Mutating a minibinder against kinesin light chain

The target is kinesin light chain from Leotiomyceta, possibly a single domain of it: MANLASTYWNQGRWDDAEKLEVQVLETRKTKLGSDHPDTLTSMHNLAFTLQSQARHVEAHTLMEKWFQSRQQVLGKQHPYTQSSFDTLNGWRAEYSCNGCIVS

The starting binder: SPSLTLTPEQQDMRDLALLMIRIVEAVKKGDKEEAEKAKKEIMEIMKKYPQKKDKVETRVRTVILIAEMPEIADEAIEELRKFAEKVLEEPQ

In silico complex, binder last:
Amino acid sequence: MANLASTYWNQGRWDDAEKLEVQVLETRKTKLGSDHPDTLTSMHNLAFTLQSQARHVEAHTLMEKWFQSRQQVLGKQHPYTQSSFDTLNGWRAEYSCNGCIVS
Amino acid sequence: SPSLTLTPEQQDMRDLALLMIRIVEAVKKGDKEEAEKAKKEIMEIMKKYPQKKDKVETRVRTVILIAEMPEIADEAIEELRKFAEKVLEEPQ
Repeated sequence: MANLASTYWNQGRWDDAEKLEVQVLETRKTKLGSDHPDTLTSMHNLAFTLQSQARHVEAHTLMEKWFQSRQQVLGKQHPYTQSSFDTLNGWRAEYSCNGCIVS
Repeated sequence: SPSLTLTPEQQDMRDLALLMIRIVEAVKKGDKEEAEKAKKEIMEIMKKYPQKKDKVETRVRTVILIAEMPEIADEAIEELRKFAEKVLEEPQ
């Protein structure tokens, strides 16, 4: 199941990937809770699909929540919190400029 | 002046954009009944556009998931408003 969404994503079928990822995220949020690691993984995957569709504001909003939840669950010093912060900063730079950060 | 009258398709696209904004605002206020009502209105319109129905339904579900988060960026709401305004000015 996770492979099918990834397969669509790799084929550039962003709408098909989004449909599966939304369904997975809804189910995991209800069954596992919003801060569960598997729910956060689904949030991350949906954010990347939205980014590929040029829906940068929606993608960035999901990534901000994803980071906040990882920090809250794992603490600031956890390695996954640090890698999440790095990912988020990369997106902030990319969103602000689309490949050029000047001011 | 009737010169500003939208075609039936343009009116439907305007209504869809406005309903999406209503869903986001209803979800932010915790008004689940208003959000569900607006979602049903969207799906009623989409009966006329069956080839686009799955895409629109998926986008509604994505937007609801984003809006349910404790903090939502004002830019996401503004993006939806810009889409609604663009639909009014440009036929799809």

All structures and binding effects here are computed predictions, and none has been tested experimentally.

1. The starting binder was the first template, meaning the best design so far. I66V shortened an isoleucine in its third helix that lay against target Glu58, Thr61 and Leu62. With this mutation, the binder was predicted to bind about as before. Valine reached the same three residues, so the missing carbon apparently mattered little. The template kept Ile66.

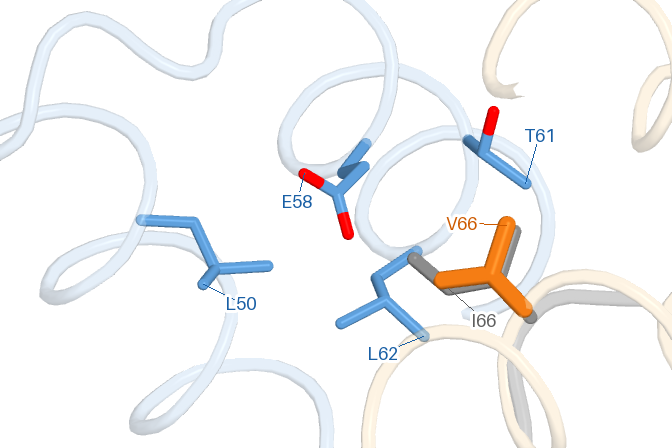
I66V beside target Leu50, Glu58, Thr61 and Leu62, with the old side chain gray, the new one orange and target residues blue. The close-ups each come from a single predicted structure, whose polar contacts are dashed; some don't hold up in repeat predictions, and the text doesn't count them.

2. T58A+R61H changed two residues in the same helix. Thr58 had rested against target Glu18 and Lys19, while Arg61 lay on target Val22 and formed a salt bridge with Glu26. The pair was predicted to reduce affinity greatly and was dropped. No reliable bound arrangement emerged, so there were no new contacts to interpret.

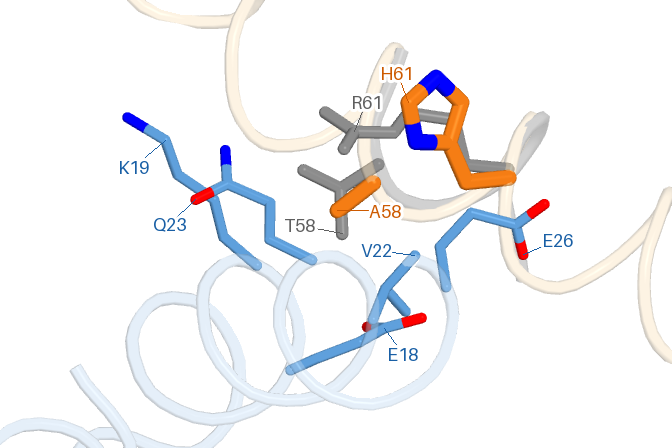
T58A+R61H with target Glu18, Lys19, Val22 and Glu26.

3. R61H alone replaced the arginine that spanned target Val22 and Glu26. What followed was weaker predicted binding. Histidine still touched both and hydrogen-bonded to Glu26, but the salt bridge was gone. A short, mostly neutral ring was probably a poor substitute for a long cation. The milder loss also suggested that T58A had added to the damage in variant 2.

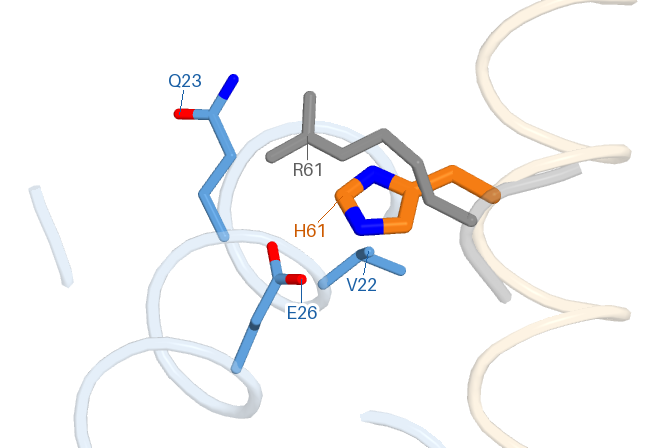
R61H with target Val22, Gln23 and Glu26.

4. T58Q put a longer polar side chain where threonine had met target Glu18 and Lys19. The variant was expected to bind far more loosely, and it could not be placed on the target with confidence. With alanine also faring badly, the site may need threonine's compact, branched shape. Thr58 stayed.

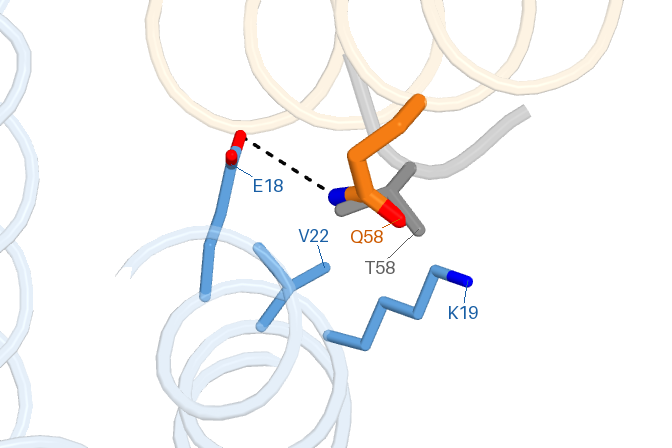
T58Q with target Glu18, Lys19 and Val22.

5. R61K+A73V exchanged the arginine at target Val22 and Glu26 and enlarged a loop alanine with no stable target contact. Predicted affinity fell, and neither mutation was kept. Lysine held on to Val22 but did not pair with Glu26, and Val73 found no partner. Binder Asp54 also lost its salt bridge to target Lys19. The missing charge pairs were a plausible cause, though the mutations could not be separated here.

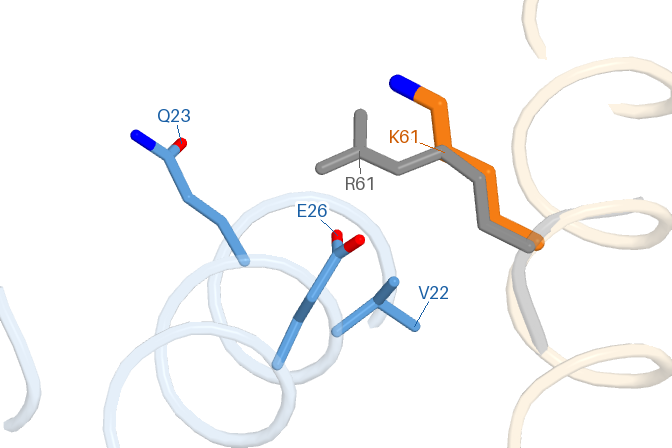
R61K with target Val22, Gln23 and Glu26.

6. M20L+P70V altered Met20 in the first helix and Pro70 in the loop after the third, neither of which consistently touched the target. Modeled binding improved, and this became the template. Leu20 stayed out of the interface, while Val70 settled against target Thr61 and Lys65. Binder Met69 shifted from target Leu62 and Lys65 toward Lys29. Valine's added nonpolar contact was a likely benefit, but an internal effect of Leu20 could not be excluded.

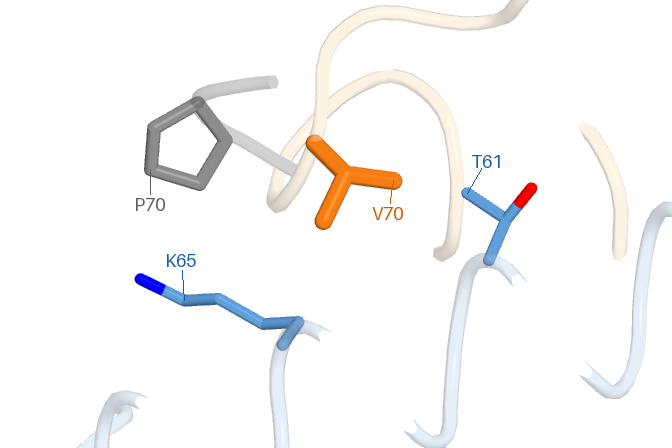
P70V with target Thr61 and Lys65, the old binder overlaid on the new pose.

7. I72N made a hydrophobic loop residue polar, at a position with no lasting target contact. The binder was now predicted to bind much more tightly, and Asn72 joined the template. It made no steady contact either, but binder Ala76 came to rest on target Glu58 and Thr61, and binder Asp54 added side-chain packing with target Lys19. Asparagine may have favored a turn that seated the fourth helix against the target.

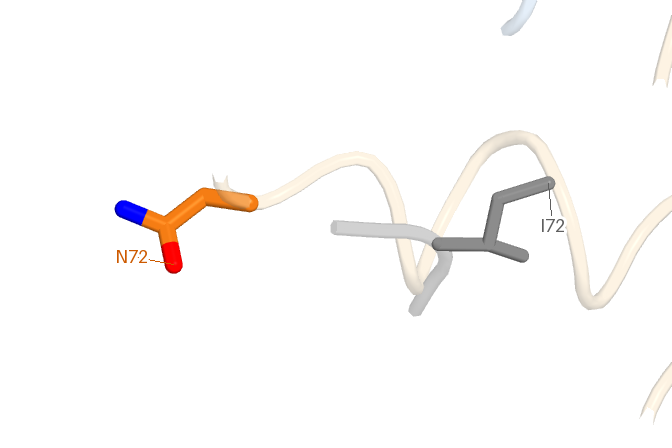
I72N, with the old binder overlaid on the new pose and no target residue near enough to draw.

8. M69K put a charge at the end of the third helix, where methionine nestled among target Leu25, Lys29, Ser34 and Met43. Compared with the template, it was predicted to cut affinity sharply. Lysine left those packing contacts, leaned on target Lys65 and sat close to the positive charge of Lys29. Trading a nonpolar fit for charge repulsion probably explained the loss, and Met69 was retained.

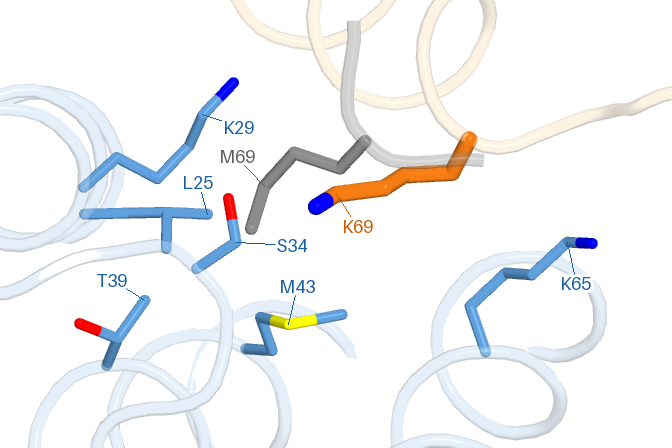
M69K with target Leu25, Lys29, Ser34, Met43 and Lys65.

9. E75R+E79P removed two acids from the fourth helix. Glu75 had only grazed target Val57, while Glu79 lay against Val57 and the like-charged Glu58. The predicted result was impaired binding, so both were discarded. Arg75 formed a salt bridge with target Glu64, and Pro79 kept only the Val57 contact. Neither the new bridge nor removing the repulsion was enough. Proline may have disturbed the helix, but its share was unclear.

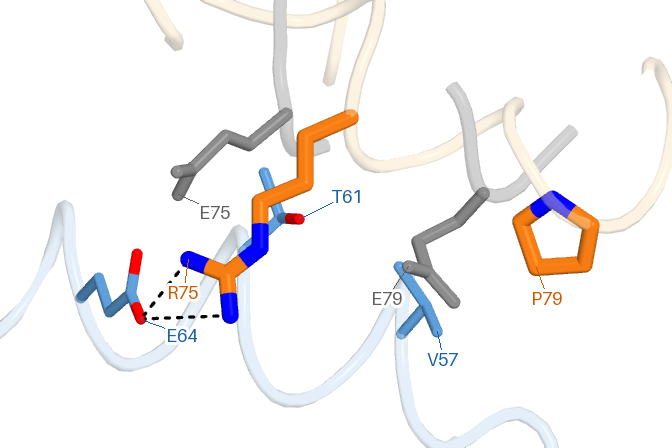
E75R+E79P with target Val57, Thr61 and Glu64, the old binder overlaid on the new pose.

10. T62R+A76V enlarged two small residues. Thr62 had hydrogen-bonded to target Glu18 and touched Leu50, and Ala76 lay on target Glu58 and Thr61. The variant was modeled as binding more loosely and was set aside. Arg62 bridged to target Glu18 and Glu58 but approached the positive Arg55, while Val76 kept alanine's contacts. Binder Asp54, Thr58 and Arg59 each lost some packing, suggesting that extra bulk had unsettled the helix.

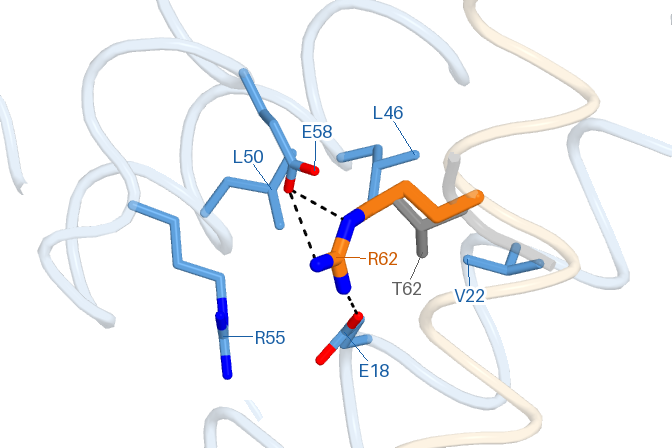
T62R with target Glu18, Leu50, Arg55 and Glu58.

11. R61K, this time alone, again replaced the arginine touching target Val22 and Glu26. It was predicted to lower affinity. Lysine kept Val22 and lost the Glu26 salt bridge, with no other contact changes. Positive charge alone was evidently insufficient, probably because arginine's longer reach and broad guanidinium group suit this carboxylate. Arg61 remained.

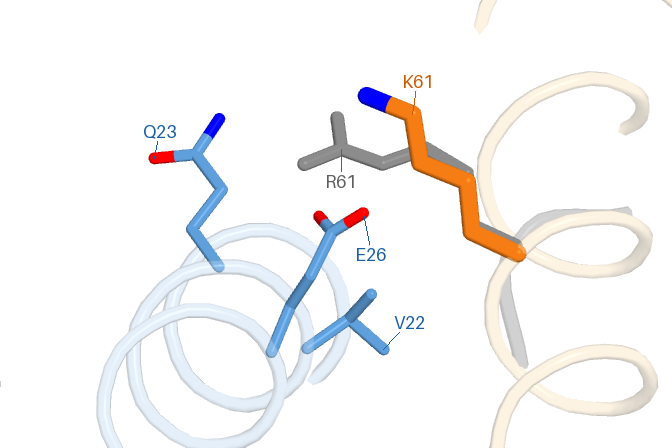
R61K with target Val22, Gln23 and Glu26.

12. E75N shortened and neutralized the glutamate that brushed target Val57. What followed was a large drop in predicted binding, and the template stood. Asparagine brushed Val57 too, but binder Ala76 lost target Glu58 and Thr61, and binder Asp54 no longer packed against target Lys19. Glu75 may help position the fourth helix, since its own slight contact could hardly explain the effect.

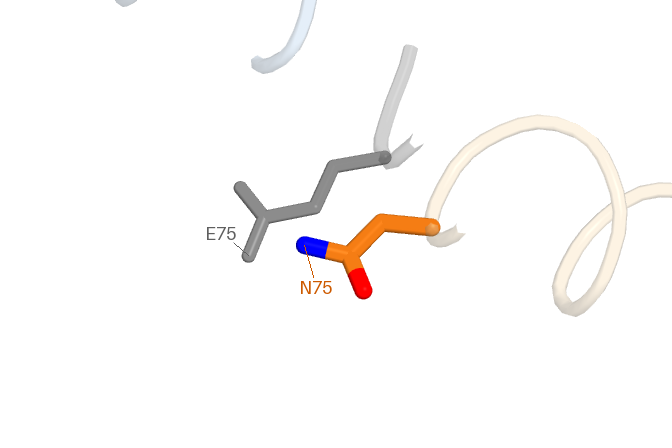
E75N, with the old binder overlaid on the new pose and no target residue within drawing range.

13. K55R+L65D changed a lysine in marginal contact with target Asp15 and a leucine seated against target Val22, Leu25 and Glu26. The binder was expected to hold the target far more weakly, and no trustworthy complex was obtained. Aspartate was the likelier culprit, since it would place an acid against nonpolar residues and beside a glutamate, but neither mutation was tested alone. Both were dropped.

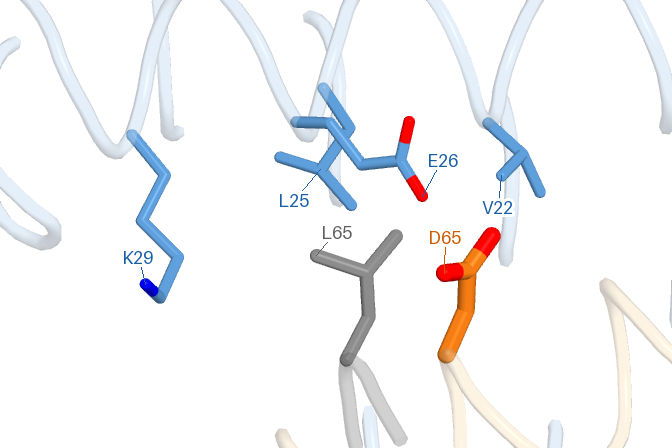
L65D with target Val22, Leu25, Glu26 and Lys29, the variant overlaid on the earlier design's pose.

14. A73L enlarged the loop alanine, which in this template lightly touched target Thr61. It was predicted to reduce affinity substantially and was not kept. Leucine gained no more than that same light touch, while binder Ile66 lost target Leu62 and binder Met69 lost target Ser34. A larger side chain may have distorted the loop and shifted the neighboring helix.

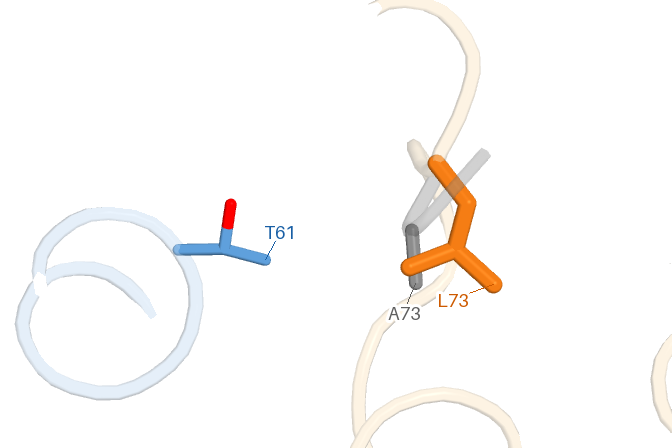
A73L with target Thr61.

15. R61H+T62M replaced the arginine paired with target Glu26 and the threonine hydrogen-bonded to target Glu18. Modeled binding suffered badly, leaving the template unchanged. His61 touched only target Val22. Met62 spread over target Glu18, Val22, Leu46 and Leu50 without the hydrogen bond, and binder Arg59 lost its bridge to target Glu58. More nonpolar contact apparently could not make up for the missing polar interactions, though R61H was already costly alone.

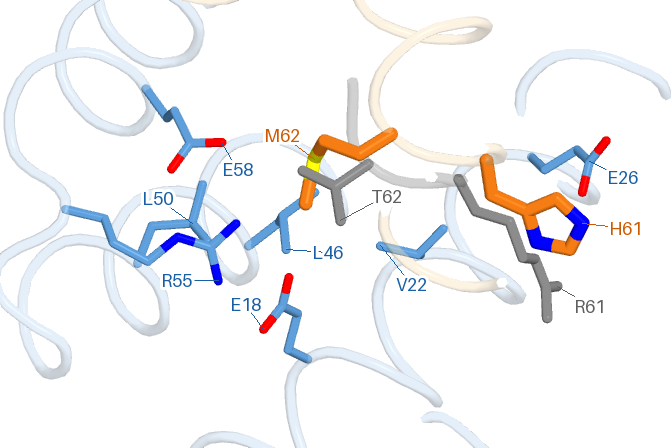
R61H+T62M with target Glu18, Val22, Glu26, Leu46 and Leu50.

16. E75R by itself reversed the charge of the residue skimming target Val57. The variant was predicted to bind much more loosely and was discarded. Arginine again paired with target Glu64, but binder Ala76 and Glu79 both lost contact with target Glu58. As with asparagine, the fourth helix seemed less well seated. The loss exceeded that in variant 9, so proline had not been needed for the damage there.

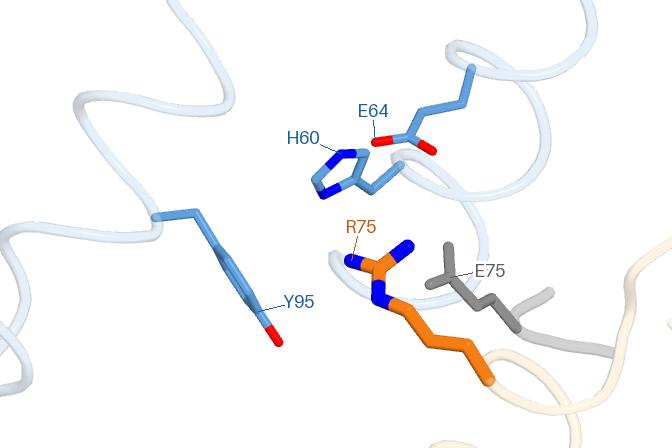
E75R with target His60, Glu64 and Tyr95, the old binder overlaid on the new pose.

17. R61K+E75P altered the arginine at target Val22 and Glu26 and the glutamate at the edge of target Val57. Computed affinity fell steeply, and neither was carried forward. Lysine again missed Glu26, and proline only skimmed target Val57 and Thr61. Since R61K alone had cost less, replacing Glu75 probably added to the loss, although the contacts did not show how.

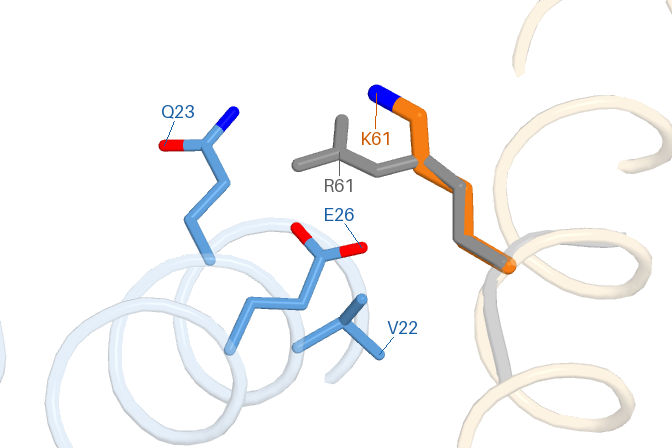
R61K with target Val22, Gln23 and Glu26.

18. K55L+E68R replaced the lysine just reaching target Asp15 and a glutamate that lay along target Lys29 and formed a salt bridge with it. Weaker binding was predicted, so the template stayed. Leu55 remained marginal, and Arg68 had no stable contact. Binder Arg59 switched from target Glu58 to Asp15 and Glu18, and binder Arg61 slipped off target Val22. Reversing the charge facing Lys29 was the more obvious liability, though it was not isolated.

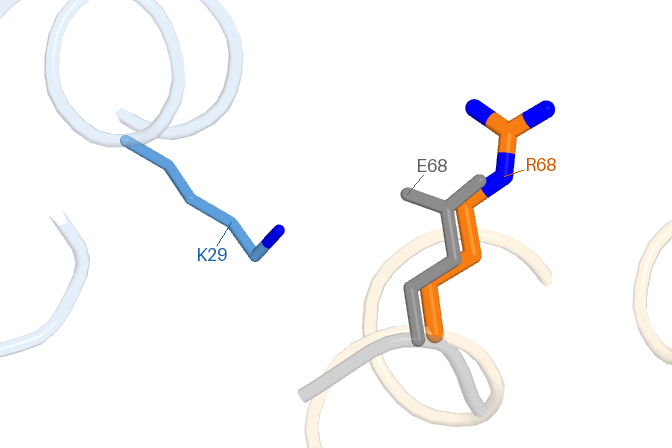
E68R with target Lys29.

19. A73N put a polar amide in place of the loop alanine bordering target Thr61. The variant was predicted to bind far less tightly and was rejected. Asparagine just reached target Gln68. Binder Ile66 and Phe83 gained contacts with target Thr61 and Val57, respectively, but binder Met69 lost target Ser34 and binder Ala76 lost target Glu58. Polar and nonpolar replacements had both fared poorly, suggesting that size was the problem.

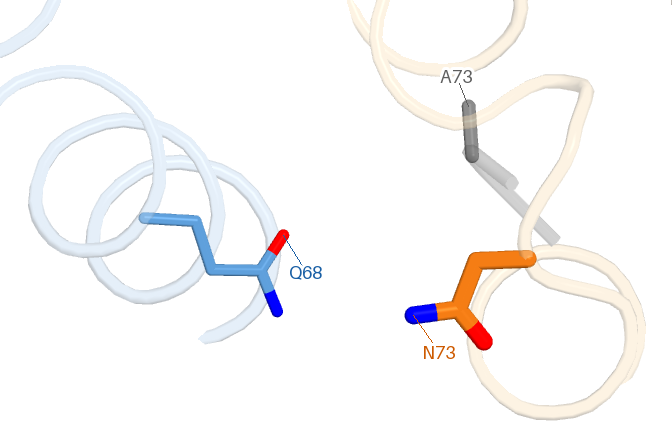
A73N with target Gln68, the old binder overlaid on the new pose.

The best design overall was variant 7, carrying M20L+P70V+I72N. It had a confidently modeled interface and was predicted to bind far better than the starting binder.

Its sequence: SPSLTLTPEQQDMRDLALLLIRIVEAVKKGDKEEAEKAKKEIMEIMKKYPQKKDKVETRVRTVILIAEMVENADEAIEELRKFAEKVLEEPQ

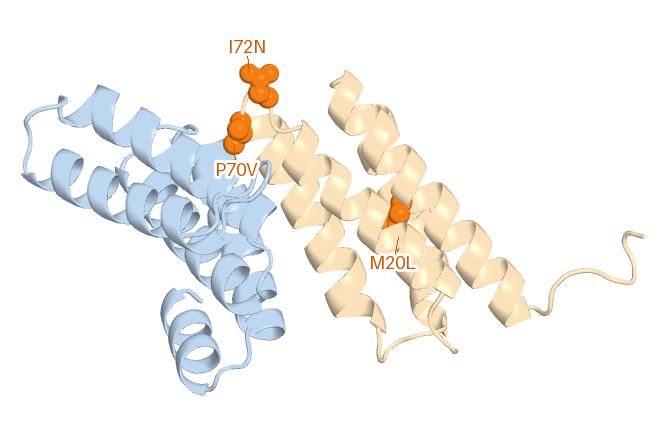
The final complex, with the target pale blue, the binder pale orange and side chains that differ from the start as orange spheres.

For this target, the predictions favor a binder whose third helix lays nonpolar side chains between well-matched charges. Leu65 covers target Val22 and Leu25, Met69 fits by target Leu25 and Met43, and isoleucine or valine at 66 meets target Leu62. Around them, binder Asp54, Arg59, Arg61 and Glu68 pair with target Lys19, Glu58, Glu26 and Lys29, respectively, with arginine preferred to lysine or histidine at 61. Compact threonines suit binder positions 58 and 62, both beside target Glu18.

In the following loop and helix, the predictions favor Val70 against target Thr61 and Lys65, asparagine at 72, a small alanine at 73 and glutamate at 75, with Ala76 resting on target Glu58 and Thr61. Positions 72, 73 and 75 mattered greatly despite hardly touching the target. The models argue against charges in the nonpolar patch, positive residues facing target Lys29, extra bulk at 58, 62 or 73, and new salt bridges that come at the cost of existing packing.